Student: The target is a protein annotated as cingulin, from Enterococcus. Its helices mix greasy and charged side chains, so how does a binder cover the first kind while accommodating the second?

The target sequence: MDKNNYDQERARYNRLILENENKSDSLKQEQRKVEEHLYQLKEDLQRGYRTLTMLNEEEKSTENQKIHQNQQQEDEQEYFFRRQIQGLEEAFTESYSSAKKVLEKETEELYRKRGDIPWD

The starting binder, a 94-residue minibinder: SEEEREKLRKILSEKFGRIQERLEAINKVIRRFRRKKKKSPDKDDDEDEEDDDEEKEALKPFERLYRQFLDLARALLVTFFNAMEKRLKKLKKN

Tutor: It lays two helices against that surface. Every structure and outcome here is a model's prediction, untested by experiment.

Student: The first trial changes binder phenylalanine 69 to leucine and leucine 76 to phenylalanine. Phe69 touches target His37, Leu38, Leu41 and Leu88; Leu76 touches target Leu41, Leu45 and Phe81. True or false: binding changes very little.

Tutor: True, as predicted, so the start remains the current lead. The pose shifts, with Leu69 meeting target Leu38, Leu88 and Phe92, and Phe76 meeting Asp44, Leu45, Tyr49 and Phe81. Both positions stay hydrophobic, which may explain the tolerance.

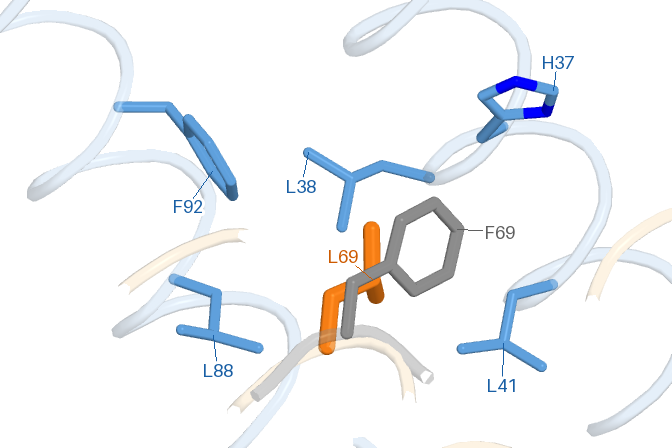
Phenylalanine 69 to leucine, with target His37, Leu38, Leu41, Leu88 and Phe92; old side chains are gray, new ones orange and target residues blue. In every panel, a dashed line is a polar contact in that particular model; only those that persist from model to model count as bonds in the text.

Student: Next come arginine 18 to asparagine and phenylalanine 33 to leucine. Arg18 lies against target Asp44 and Arg47; Phe33 has no stable partner. Is this a gain-of-binding variant?

Tutor: Yes, it is predicted to gain binding and becomes the current lead. Asn18 grazes target Asp44, and Leu33 finds no regular contact. Removing a positive charge beside target Arg47 may help, though neither mutation can be credited alone.

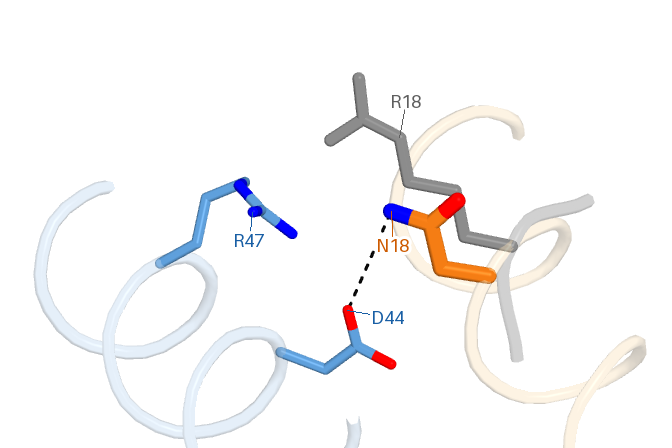
Arginine 18 to asparagine, with target Asp44 and Arg47.

Student: Would you expect phenylalanine 69 to glutamate, at the ring touching target His37, Leu38, Leu41 and Leu88, to loosen the hold?

Tutor: Yes, the predicted hold is far looser, and no reliable pose emerges. Burying a carboxylate among leucines probably costs too much.

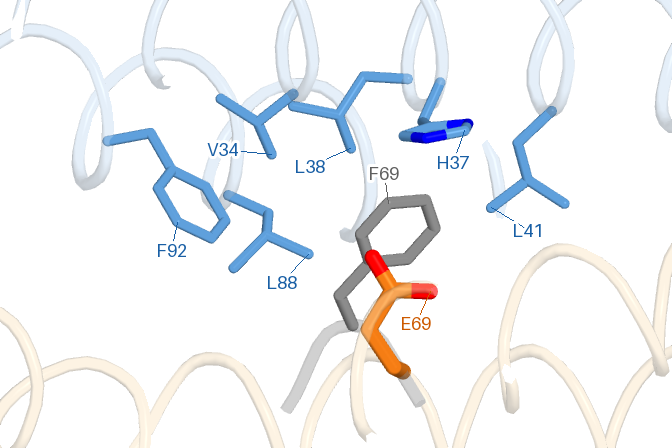
Phenylalanine 69 to glutamate, overlaid on the earlier pose with target His37, Leu38, Leu41 and Leu88.

Student: Does phenylalanine 69 to serine, at the same spot, reduce affinity?

Tutor: No, predicted affinity is about level, and the current lead stays. Ser69 only brushes target Leu88, but binder Leu23 and Ile26 reach target Leu41, His37 and Leu38. They may compensate, making the ring dispensable here.

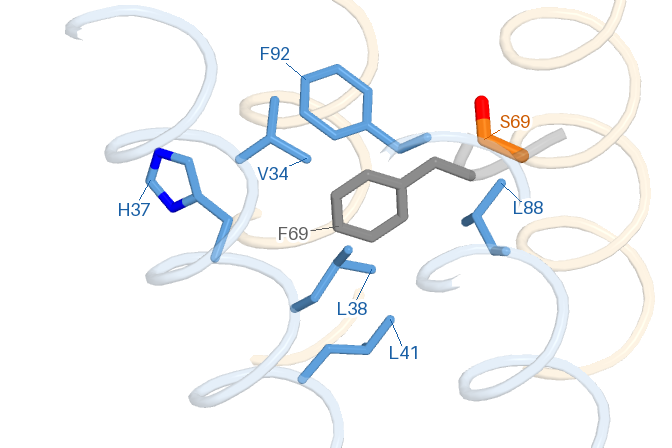
Phenylalanine 69 to serine, with target His37, Leu38, Leu41 and Leu88.

Student: Binder Ile19 rests on target Asp44. Is isoleucine 19 to arginine a gain or a loss?

Tutor: Seemingly a large loss, by prediction. Arg19 forms no lasting salt bridge or other contact, and binder Arg22 loses its hydrogen bond to target Gln40. Perhaps this position needs compact packing more than an opposite charge.

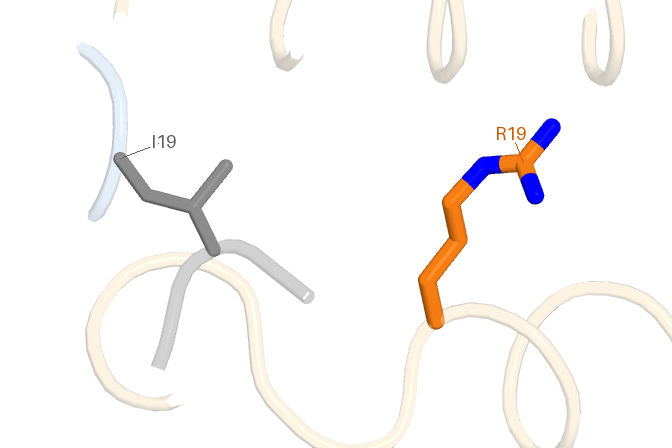
Isoleucine 19 to arginine, with the old binder overlaid on the new pose and no target residue near enough to draw.

Student: Take phenylalanine 62 to histidine with leucine 72 to threonine. Phe62 touches target Ser95, Tyr96 and Ala99; Leu72 touches target Phe81, Gln84 and Ile85. True or false: binding hardly changes.

Tutor: False; predicted binding deteriorates sharply, leaving no trustworthy pose. Both replacements are more polar and probably weaken hydrophobic packing, but their effects cannot be separated.

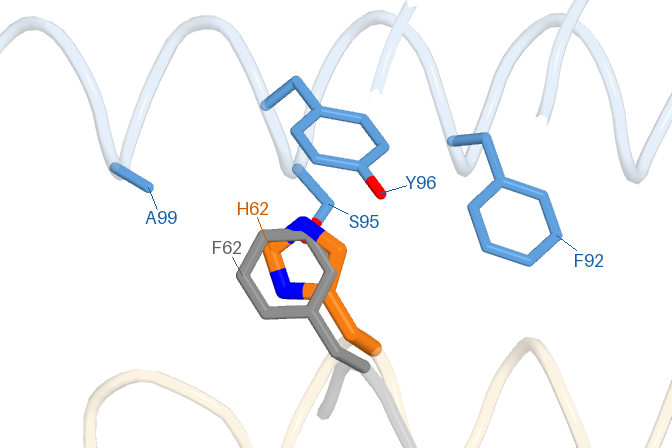
Phenylalanine 62 to histidine, with target Phe92, Ser95, Tyr96 and Ala99.

Student: Do glutamate 14 to tryptophan and phenylalanine 69 to valine together gain binding? Glu14 has no regular partner, while Phe69 sits against target His37 and the leucines.

Tutor: No, they lose heavily in the prediction, and the binder cannot be placed with confidence. Since serine is tolerated at 69, shrinkage alone is a poor explanation. Valine's weak helix preference or the bulky tryptophan could be responsible.

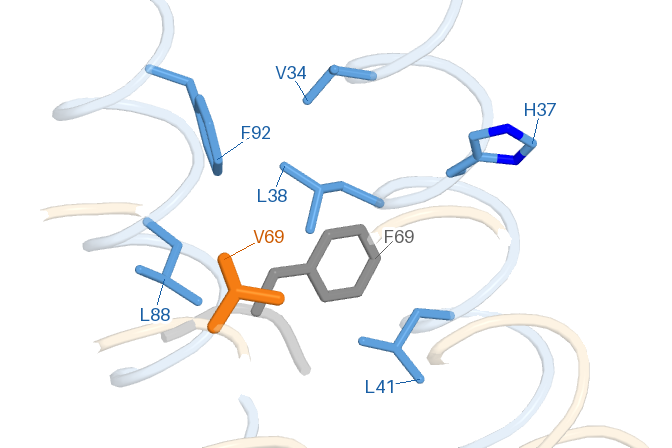
Phenylalanine 69 to valine, with target His37, Leu38, Leu41 and Leu88.

Student: Binder Tyr66 touches target Val34 and Phe92 and hydrogen-bonds to Tyr96. Would tyrosine 66 to valine loosen the hold?

Tutor: Yes, the modelled hold loosens greatly, with no dependable pose. Valine lacks the ring's reach and its hydroxyl, and favors helices less; any of these might matter.

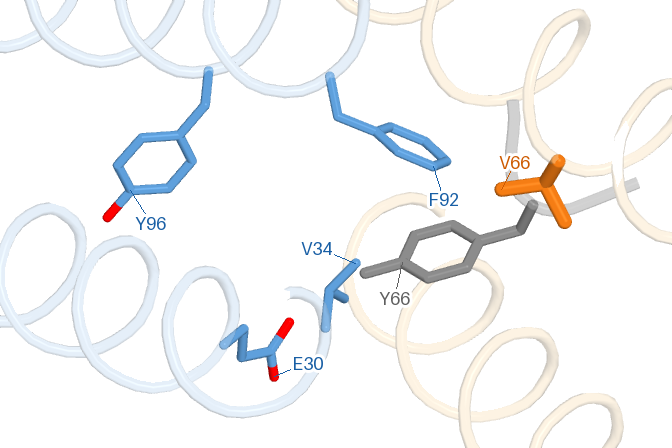
Tyrosine 66 to valine, with target Val34, Phe92 and Tyr96.

Student: Binder Arg22 leans on target Gln40 and hydrogen-bonds to it. Does arginine 22 to glycine reduce affinity?

Tutor: Yes, expected affinity falls steeply, and no convincing pose remains. Glycine removes the side chain and probably destabilizes the helix too.

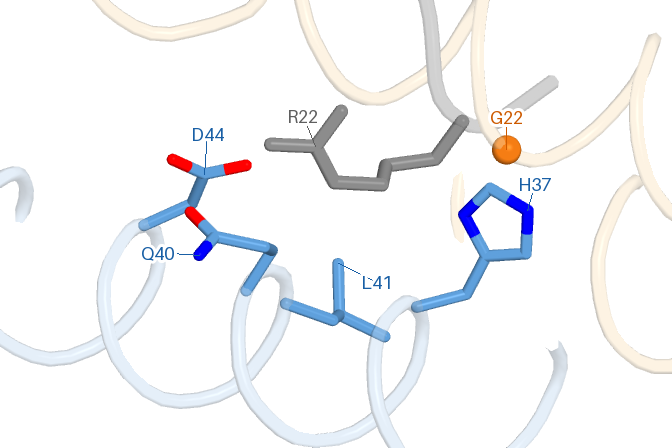
Arginine 22 to glycine, overlaid on the earlier pose with target His37, Gln40, Leu41 and Asp44.

Student: Binder Lys15 lies against target Arg47. Is lysine 15 to serine a gain or a loss?

Tutor: Seemingly a gain, and on that prediction it joins Asn18 and Leu33 in the current lead. Ser15 just skims target Arg47 and Gly48. The pose shifts, bringing binder Leu12 onto target Thr51 and Leu52, and binder Leu23 onto Leu41, though Arg22 loses its hydrogen bond. Less repulsion and bulk plausibly let the helix settle.

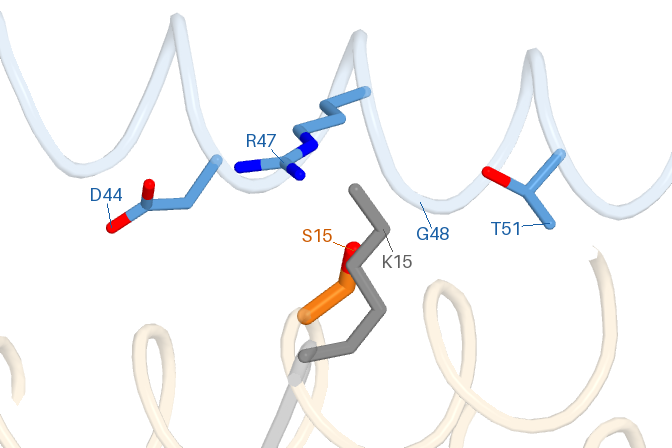
Lysine 15 to serine, with target Asp44, Arg47, Gly48 and Thr51.

Student: Now arginine 22 to tyrosine with serine 40 to glutamate. Arg22 covers target His37, Gln40 and Leu41; the binder's loop residue Ser40 has no stable contact. True or false: little changes.

Tutor: False; computed binding is far worse. Tyr22 touches target Gln40 and Leu41 and hydrogen-bonds to Asp44, while Glu40 stays unengaged. The pose moves, and binder Ile11, Leu12 and Ile19 lose packing, which may outweigh the new bond.

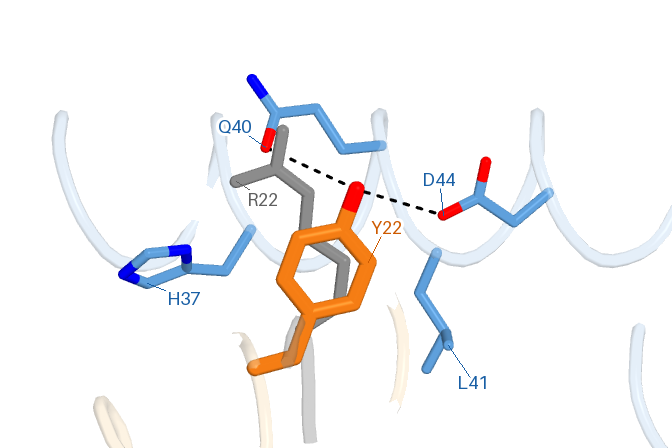
Arginine 22 to tyrosine, with target His37, Gln40, Leu41 and Asp44.

Student: Is arginine 9 to leucine with serine 40 to glutamate a gain-of-binding variant? Neither original residue has a steady target partner.

Tutor: No, predicted binding is neutral, so neither is kept. Leu9 reaches target Leu55 and Glu40 remains free, but binder Phe80 loses target Leu52. Those changes may offset each other.

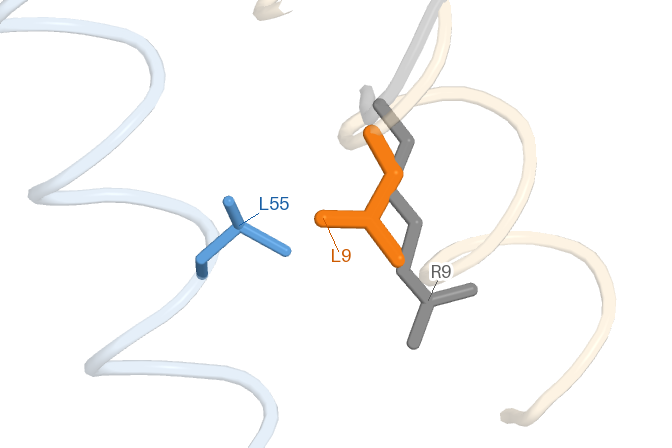
Arginine 9 to leucine, with target Leu55.

Student: Would serine 40 to glutamate alone, in that free loop, loosen the hold?

Tutor: No, the predicted hold is essentially unchanged, and the current lead stands. Glu40 again finds no partner. That points to Tyr22 as the likely problem in their pairing.

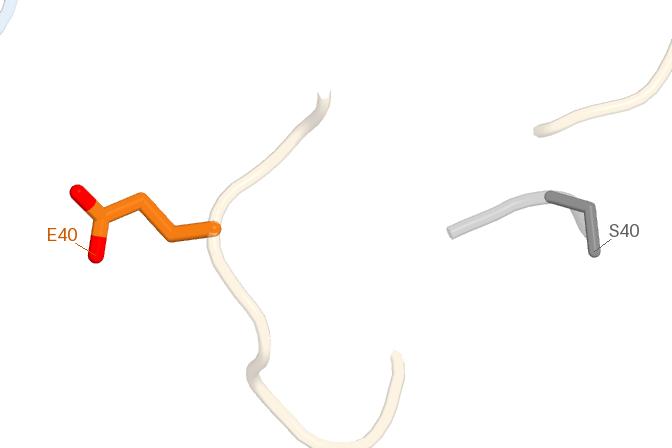
Serine 40 to glutamate, with the old binder overlaid on the new pose and no target residue near enough to draw.

Student: Binder Asn18 only grazes target Asp44. Does asparagine 18 to proline reduce affinity?

Tutor: Yes, by a wide margin in the model. Pro18 has no lasting contact, the pose shifts, and binder Leu12 leaves target Thr51 and Leu52. Proline cannot donate a backbone hydrogen bond, so it likely distorts the helix.

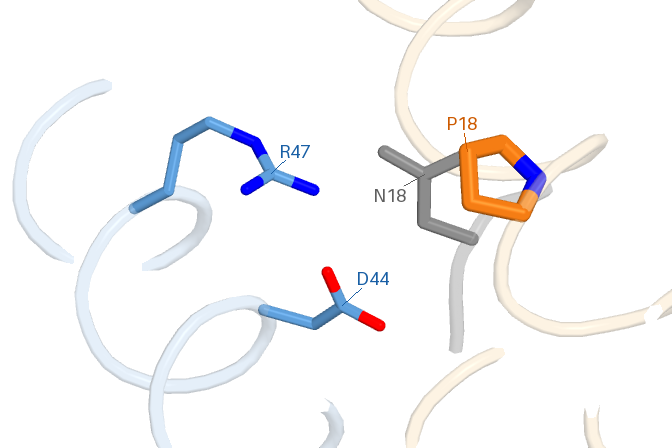
Asparagine 18 to proline, with target Asp44 and Arg47.

Student: Is arginine 22 to tyrosine with glutamate 47 to leucine a gain or a loss? Arg22 spans target His37, Gln40 and Leu41; binder Glu47 is an unengaged loop residue.

Tutor: Seemingly a large predicted loss. Tyr22 meets only target His37, and Leu47 has no regular partner. Binder Leu12 and Ile19 again lose their packing as the pose moves, suggesting that the rigid ring fits worse than flexible arginine.

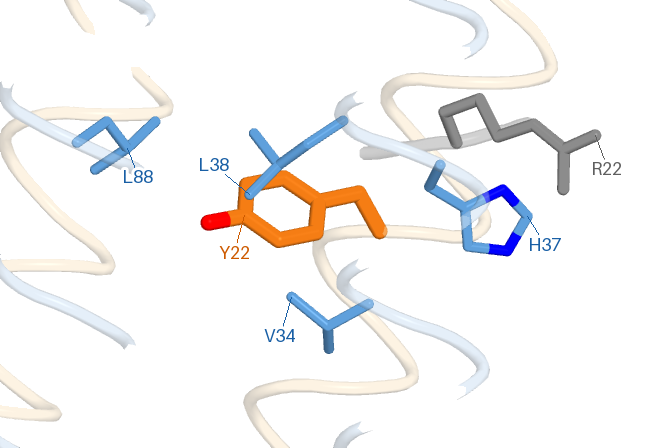
Arginine 22 to tyrosine, with the old binder overlaid on the new pose and target Val34, His37, Leu38 and Leu88.

Student: Binder Glu4 rests on target Glu58. True or false: glutamate 4 to glutamine changes binding very little.

Tutor: True, according to the prediction, and it is not kept. Gln4 makes the same contact. Charge may matter little at this end of the helix.

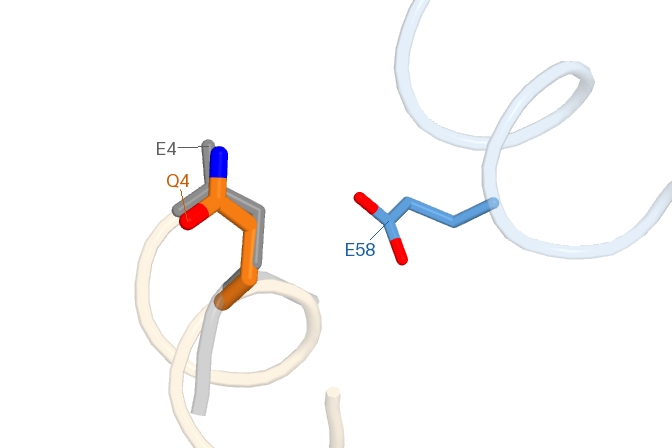
Glutamate 4 to glutamine, with target Glu58.

Student: Which design is best overall?

Tutor: The one carrying lysine 15 to serine, arginine 18 to asparagine and phenylalanine 33 to leucine. Its interface is modelled with confidence, and it is predicted to bind far better than the start.

Its sequence: SEEEREKLRKILSESFGNIQERLEAINKVIRRLRRKKKKSPDKDDDEDEEDDDEEKEALKPFERLYRQFLDLARALLVTFFNAMEKRLKKLKKN

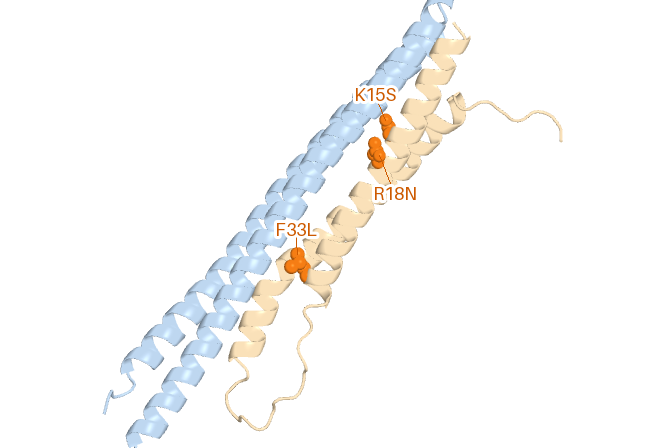
The final complex, with the target pale blue, the binder pale orange and the changed side chains as orange spheres.

Student: What does this target want from a binder?

Tutor: The predictions favor hydrophobic side chains along both helices. Binder Leu8, Leu12, Phe80 and Ala83 cover the patch around target Thr51, Leu52 and Leu55; binder Leu23 and Ile26 cover Leu41 and Leu38; and binder Leu65, Leu72 and Leu76 cover the stretch from Phe81 to Phe92. Binder Arg32 and Arg87 add salt bridges to target Glu30 and Glu74.

They also favor small, uncharged residues near target Arg47, at binder position 15 and possibly 18, along with isoleucine at 19, arginine at 22 and tyrosine at 66. Position 69 tolerates serine but not glutamate. They disfavor making 62 and 72 polar together, arginine at 19, tyrosine or glycine at 22, and proline at 18.